Designing a nanobody against a plasmid stabilization protein

The target, a plasmid stabilization protein from unclassified Opitutaceae (possibly one domain of it): MPPGYDFSLSSKAIRSLLGASTRWRRMTMDAIEQLAGNPFAEADLKESSSEGRTYPVVVRENIIITYWVDHGARIVHVMLIEFVKD

The starting binder, a nanobody of 124 residues: QVQLQESGGGLVQAGGSLRLSCATSTHISSLHAVAWFRQAPGKEREFVAVLRIELGLTDYANSVKNRFTISRDNAKNTVYLQMNSLKPEDTAVYYCAATKKVSRVYKVEDYDNWGQGTQVTVSS

The two are predicted to dock like this:
Amino acid sequence: MPPGYDFSLSSKAIRSLLGASTRWRRMTMDAIEQLAGNPFAEADLKESSSEGRTYPVVVRENIIITYWVDHGARIVHVMLIEFVKD
Amino acid sequence: QVQLQESGGGLVQAGGSLRLSCATSTHISSLHAVAWFRQAPGKEREFVAVLRIELGLTDYANSVKNRFTISRDNAKNTVYLQMNSLKPEDTAVYYCAATKKVSRVYKVEDYDNWGQGTQVTVSS
């Protein structure tokens, strides 16, 4: 089994989790663990900041996770967690 | 409700540049996303570019990547689309779209506020 990475959560990501239902929180944590466990997997989308940094984006059901992978530190940094509104 | 007004369209020769503007009736910071779509004659409205507001992130359709740049001026409540190296295939009506709702941001149905459109015509 290849070793996975650790993960981190920004303050914005933490606030999103704290405001989510138990179900959404559990699903989101499962998705983050999958991302950290497979840090080389291709994301669903890539978006870029004004500074040129590319942020992978994954969508799982109604959960949108924006992150970047720090291969030097072996950490998946979760920057934003958003829940699609009907 | 967010009101959007596009400007800056026109006729330009291939290889030329245009900058489209989308004036919004609200602070850009209150939005989840602002995007540009376009519709060529006989075709469906297609995604061009998006700005996701929270982190200031952008993405582009493959056909316009590295030629178009979406940006914003918060003080003017305006989002721009800088279009460089224009091709005849870029000829279309360009629409600004915005939403306050968290969405996937890439499809027409993800947006509930639309401008009236501005024509861009690229001559060969």

The site lies mostly on the target's strands, where hydrophobic residues such as Leu45, Val59, Ile64 and Leu80 mix with the acidic Glu47 and Glu82. A helix adds Lys12, and a loop adds Val84 and Lys85. The nanobody reaches this surface mainly through its CDR2 and CDR3 loops. Numbering runs sequentially along each chain, without an antibody scheme.

All structures and all gains or losses in binding described here are predictions, not measurements. Each step alters the best design so far and is judged against it.

1. Q: What does Leu55→Asn/Leu57→Ser do in the binder's CDR2? A: The pair is computed to be strongly unfavorable. In the starting design, Leu55 rests on target Leu80, and Leu57 lies against target Glu47, Ser48, Ser49 and Tyr55. The variant cannot be placed reliably on the target. Polar replacements probably give up useful hydrophobic packing, though the blame cannot be divided between them. The starting design stays.

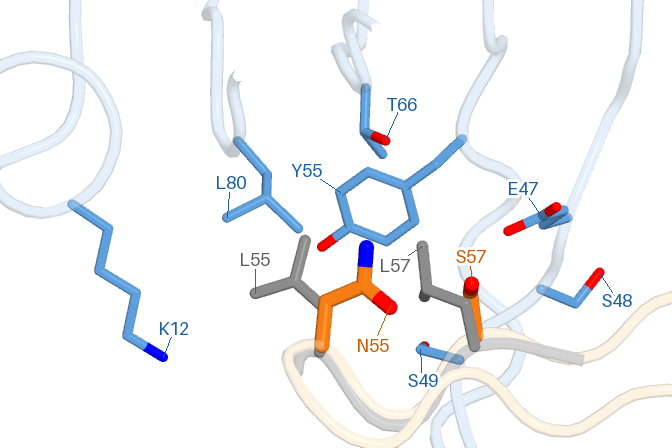
Leu55→Asn/Leu57→Ser laid onto the earlier pose near target Glu47, Tyr55 and Leu80, with old side chains gray, new ones orange and target residues blue. Each close-up shows one of several predicted models, with close polar atoms joined by dashes; the discussion ignores those that don't recur across predictions.

2. Q: How does Thr58→Asp fare, also in CDR2? A: It is computed to be highly unfavorable and is dropped. Binder Thr58 pairs its backbone with that of target Ser48 and makes a further hydrogen bond to the same backbone. With aspartate, no dependable binding arrangement emerges. A negative charge may be unwelcome near backbone carbonyls and the target's Glu47.

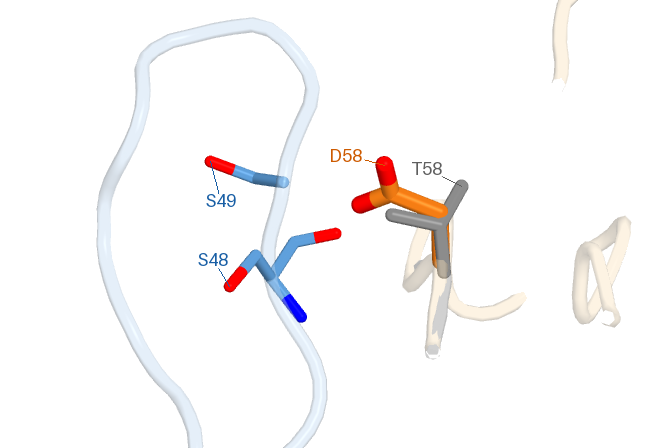
Thr58→Asp laid onto the earlier pose, beside target Ser48 and Ser49.

3. Q: What follows from Tyr106→Asp in CDR3? A: The change is computed to be very unfavorable. Binder Tyr106 leans on target Leu45 and hydrogen-bonds to target Glu47. Aspartate lacks the ring and would bring one acid toward another, which may explain why the model finds no convincing complex. Tyr106 stays for the next step.

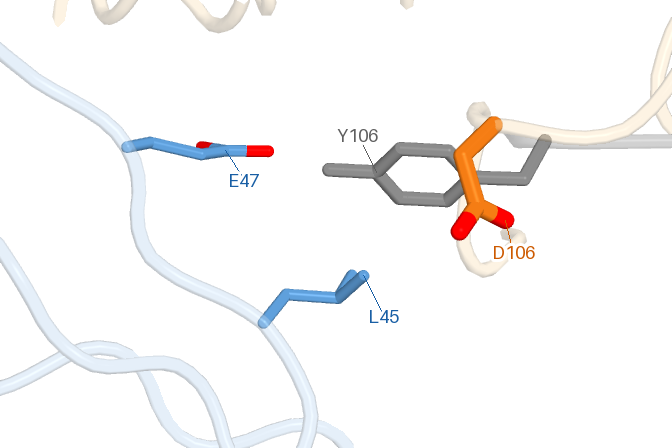
Tyr106→Asp with target Leu45 and Glu47.

4. Q: What about Arg52→Ser/Lys101→Arg, in CDR2 and CDR3 respectively? A: Together they are computed to be strongly unfavorable, and neither is kept. Binder Arg52 packs against target Glu47, forms salt bridges with Glu47 and Glu82, and hydrogen-bonds to Thr66. Binder Lys101 only grazes target Asp86. The variant's position is uncertain. Losing the well-connected arginine is the likelier cause, although this pair does not isolate it.

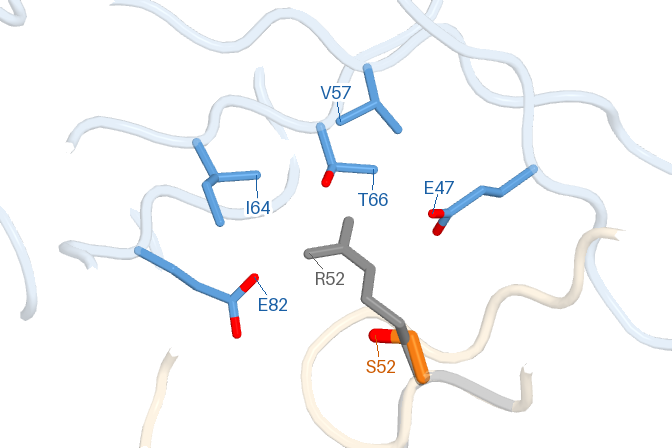
Arg52→Ser laid onto the earlier pose, among target Glu47, Thr66 and Glu82.

5. Q: How does the binder respond to Thr58→His/Val102→Arg? A: This combination is computed to be unfavorable by a wide margin. Besides altering the residue paired with target Ser48, it replaces CDR3's Val102, which nestles against target Glu82, Phe83 and Val84 and shares a backbone hydrogen bond with Lys85. No trustworthy complex results. Both new side chains are larger, so either could crowd the interface. The starting design stands.

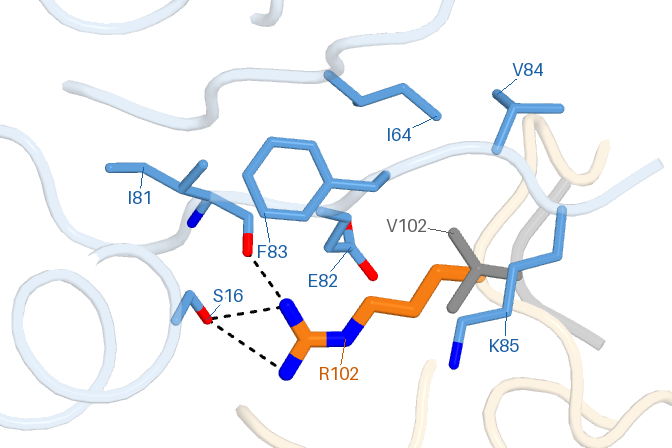
Val102→Arg with target Glu82, Phe83, Val84 and Lys85.

6. Q: What is the effect of Thr58→Trp? A: It is computed to be unfavorable, though less so than aspartate, and is set aside. The binder's tryptophan keeps the backbone pairing with target Ser48 and spreads over Ser48, Ser49 and Ser50, but threonine's additional hydrogen bond disappears. Covering these small polar residues with a large ring apparently does not repay that loss.

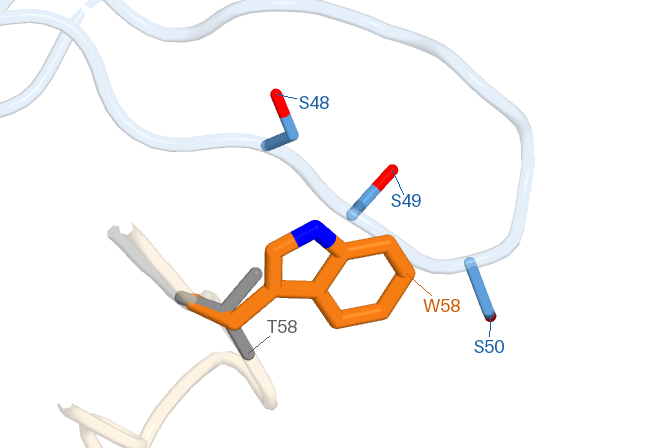
Thr58→Trp with target Ser48, Ser49 and Ser50.

7. Q: And Thr58→Ser? A: This change is computed to be favorable and gives a new best design so far. Binder Ser58 keeps both the backbone pairing and the additional hydrogen bond with target Ser48. Like threonine, and unlike the other residues tried here, it is small and carries a hydroxyl. The contacts are unchanged, so they do not explain its advantage over threonine.

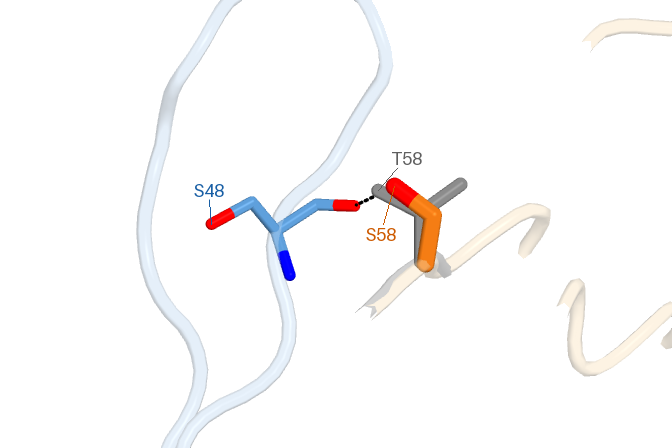
Thr58→Ser beside target Ser48.

8. Q: What happens with Val102→Leu in CDR3? A: The result is computed to be sharply unfavorable, so valine stays. Binder Val102 fits against target Glu82, Phe83 and Val84, with its backbone bonded to Lys85, whereas the leucine variant has no well-defined placement. Both residues are hydrophobic, which suggests that shape matters. Valine is shorter, and its branching close to the backbone suits an extended chain.

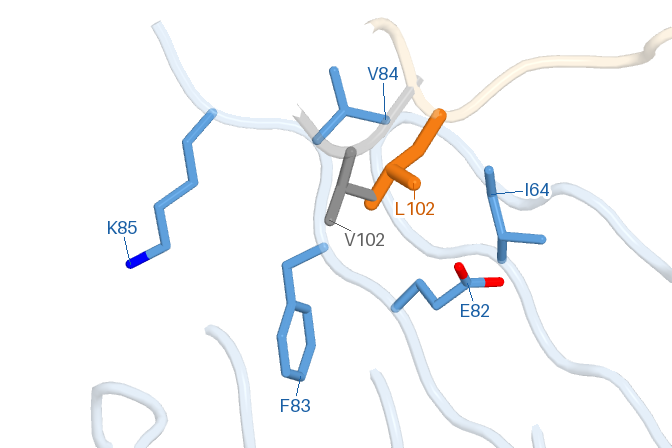
Val102→Leu with target Ile64, Glu82, Phe83, Val84 and Lys85.

9. Q: What comes of Glu54→Tyr in CDR2? A: It too is computed to be strongly unfavorable and is discarded. Binder Glu54 forms a salt bridge with Lys12 on the target's helix and packs against both Lys12 and Leu80. With tyrosine, the prediction does not settle on a complex. A ring could still offer packing, so the missing charge, or the added bulk, is a plausible cause.

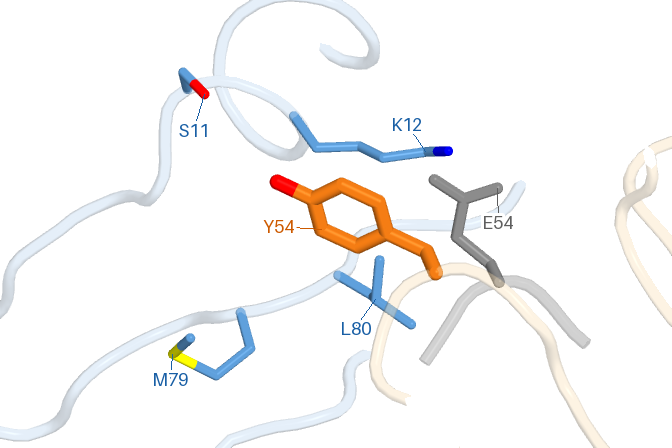
Glu54→Tyr with target Ser11, Lys12, Met79 and Leu80.

10. Q: How does His32→Tyr play out in CDR1? A: It is computed to be favorable, and Tyr32 joins Ser58 in the best design so far. The binder's histidine hydrogen-bonds to target Glu82, while tyrosine both hydrogen-bonds to it and packs against it. Elsewhere, binder Arg52 loses its salt bridge to Glu82, and binder Leu55 loses contact with target Thr66. The closer fit of the longer side chain seems to outweigh these losses.

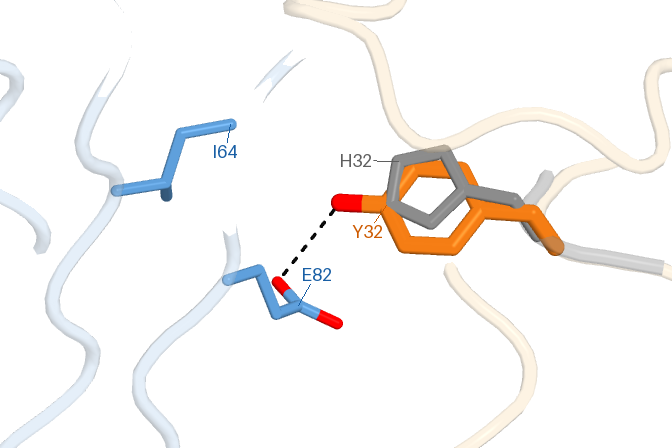
His32→Tyr with target Ile64 and Glu82.

11. Q: What does Arg52→Asn do to this design? A: The change is computed to be very unfavorable and is not adopted. At this stage binder Arg52 still packs against target Glu47 and forms a salt bridge with it. The asparagine variant cannot be positioned with confidence. Like serine in step 4, asparagine is short and neutral, and here it is tested alone, supporting a need for reach and positive charge.

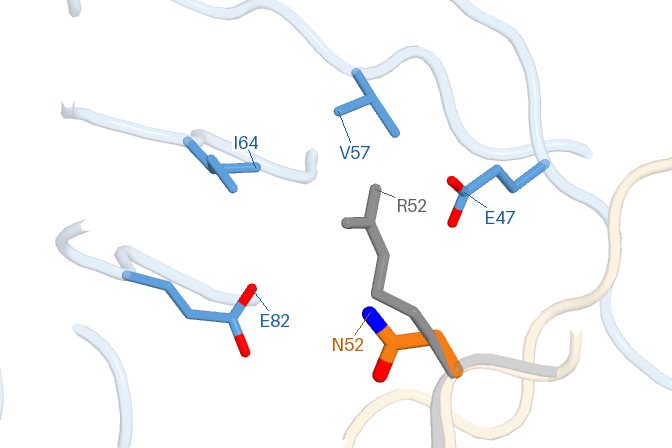
Arg52→Asn laid onto the earlier pose, near target Glu47, Val57, Ile64 and Glu82.

12. Q: How does Leu57→Pro affect the design? A: It is computed to be heavily unfavorable, and leucine remains. Binder Leu57 covers target Glu47, Ser48, Ser49 and Tyr55, but proline yields no credible complex. Proline offers less surface and restricts the backbone, which could also disturb the pairing of the neighboring binder Ser58 with target Ser48.

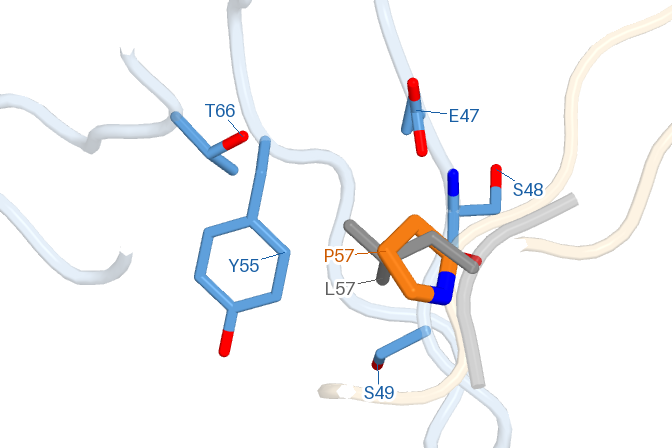
Leu57→Pro with target Glu47, Ser48, Ser49 and Tyr55.

13. Q: What is the outcome of Leu57→Asn/Arg104→Leu? A: The two are computed to be strongly unfavorable together, and both are dropped. Binder Leu57 provides the packing just described, while CDR3's Arg104 hydrogen-bonds to target Asn62 and the backbone of Glu61, and touches Val84. The variant's placement is unresolved. Every replacement of Leu57 has accompanied a large predicted loss, so this step says little about leucine at 104.

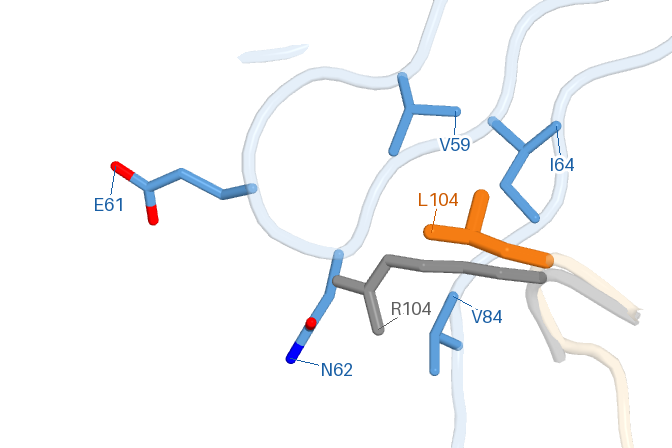
Arg104→Leu laid onto the earlier pose, near target Val59, Glu61, Asn62 and Val84.

14. Q: What about the adjacent CDR3 changes Val102→Lys/Ser103→Tyr? A: They are computed to be highly unfavorable and go no further. Binder Val102 sits against target residues 82 to 84, while binder Ser103 only brushes target Ile64 and Val84. No reliable model of the complex emerges. The result fits a preference for a compact residue at 102, but the bulky tyrosine could also contribute.

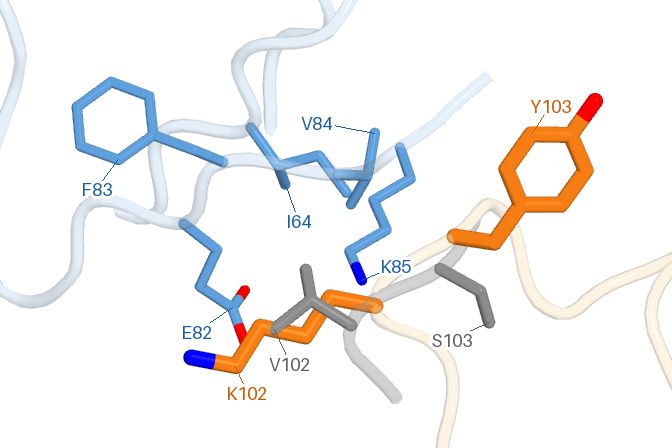
Val102→Lys/Ser103→Tyr with target Ile64, Glu82, Phe83, Val84 and Lys85.

15. Q: How does Leu55→His/Arg104→Thr compare? A: This pair is computed to be unfavorable, leaving the best design so far unchanged. Binder His55 still packs against target Leu80 and adds a hydrogen bond to Glu82. Binder Thr104 touches target Val59 but gives up arginine's contacts with Glu61, Asn62 and Val84. Meanwhile, binder Glu54 stops packing against target Lys12 and Leu80. The new contacts apparently fail to cover the losses, and neither change can be singled out.

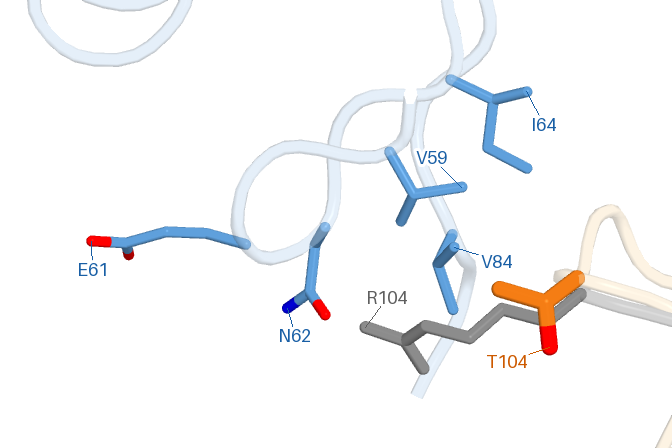
Arg104→Thr with target Val59, Glu61, Asn62 and Val84.

16. Q: What does Arg104→Ile/Tyr106→Arg bring to CDR3? A: The pair is computed to be favorable, and both changes are carried forward. Binder Ile104 trades arginine's contacts for hydrophobic packing on target Val59 and Ile64. Binder Arg106 replaces tyrosine's hydrogen bond to target Glu47 with a salt bridge and gives up the packing on Leu45. Binder Arg52 also regains its bonds to target Thr66 and Glu82, while binder Val102 loses its backbone bond to target Lys85. Each new side chain suits its surroundings chemically, but the credit belongs to the pair.

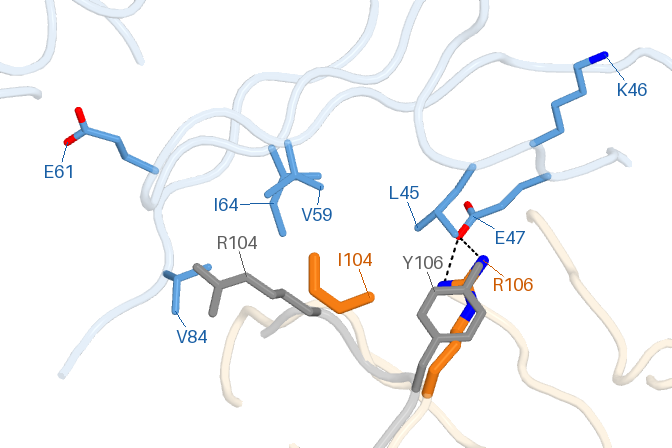
Arg104→Ile/Tyr106→Arg with target Leu45, Glu47, Val59 and Ile64.

17. Q: What difference does Arg106→Lys make? A: It is computed to be unfavorable, so arginine is retained. Binder Arg106 forms a salt bridge with target Glu47, whereas lysine loses that link and makes only glancing contact with target Leu45. Positive charge alone seems insufficient. Arginine's longer reach and flat, hydrogen-bonding tip probably meet the glutamate more readily.

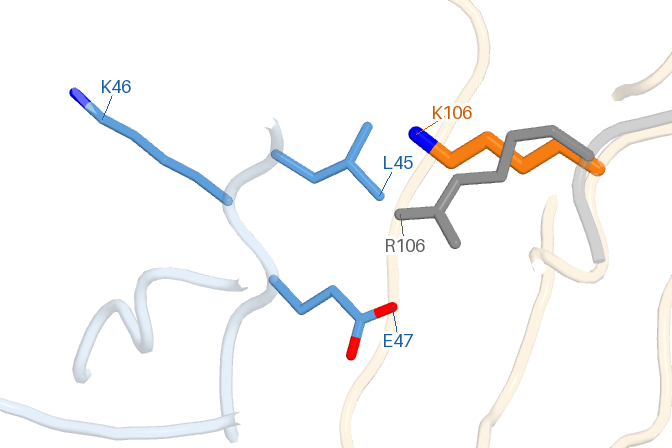
Arg106→Lys with target Leu45, Lys46 and Glu47.

18. Q: What follows from Val102→Leu/Arg106→Glu? A: The combination is computed to be severely unfavorable and is discarded. It replaces the binder valine lying against target residues 82 to 84 and turns the partner of target Glu47 into an acid. The model gives no firm placement. Leucine at 102 carries a large predicted cost alone in step 8, as does an acid at 106 in step 3, so either could suffice.

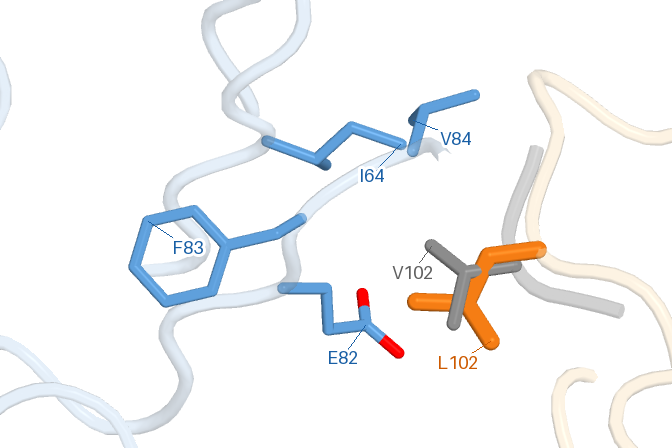
Val102→Leu with target Ile64, Glu82, Phe83 and Val84.

19. Q: How does Tyr32→Leu fare in CDR1? A: It is computed to be strongly unfavorable, and tyrosine stays. Binder Tyr32 hydrogen-bonds to target Glu82 and packs against it, while leucine scarcely reaches it. Binder Val102 gains packing on target Ile64, and binder Ile104 on target Leu45, but these do not compensate. Histidine and tyrosine can both donate a hydrogen bond and leucine's side chain cannot, which suggests that this bond matters.

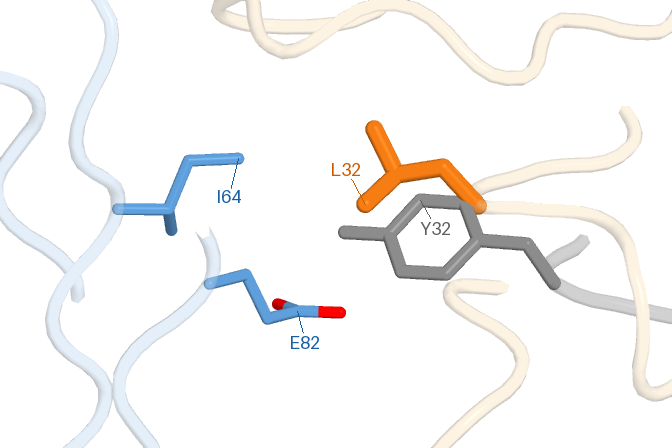
Tyr32→Leu with target Ile64 and Glu82.

The best design overall comes from step 16 and carries His32→Tyr/Thr58→Ser/Arg104→Ile/Tyr106→Arg. It is computed to be far more favorable than the start, and its interface is predicted with confidence.

The final sequence: QVQLQESGGGLVQAGGSLRLSCATSTHISSLYAVAWFRQAPGKEREFVAVLRIELGLSDYANSVKNRFTISRDNAKNTVYLQMNSLKPEDTAVYYCAATKKVSIVRKVEDYDNWGQGTQVTVSS

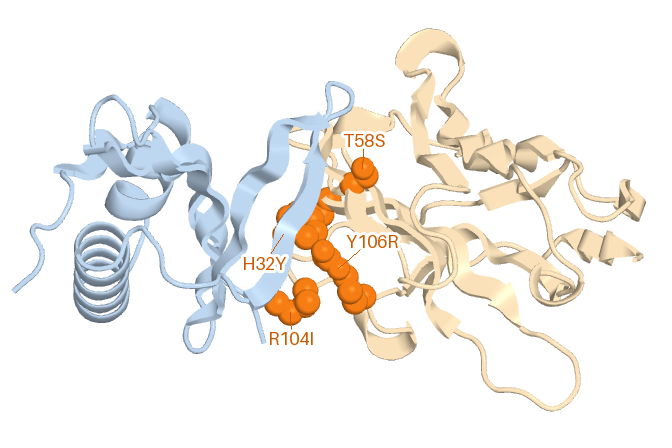
The whole final complex, with the target pale blue, the binder pale orange and the side chains that differ from the start as orange spheres.

What does this target want from a binder? The predictions favor well-placed partners for its charged residues. Binder Arg52 bridges target Glu47 and Glu82, binder Arg106 adds a second salt bridge to Glu47, and binder Tyr32 gives Glu82 a hydrogen bond and a ring to rest against. The acidic Glu54 of the binder pairs with target Lys12.

Around these, the predictions favor hydrophobic side chains of fitting size: leucine at 55 on target Leu80, leucine at 57 by target Tyr55, and a compact valine at 102 against target residues 82 to 84. Isoleucine at 104 suits target Val59 and Ile64, though it is tested only together with Arg106. Position 58 does best with a small hydroxyl side chain, preferably serine, beside the backbone of target Ser48.

They argue against acids at binder positions 58 and 106, bulk at 58 and 102, short neutral residues at 52, and giving up Leu57, the charge at 54 or the hydrogen-bond donor at 32. Even conservative swaps, such as leucine for Val102 or lysine for Arg106, are predicted to weaken binding.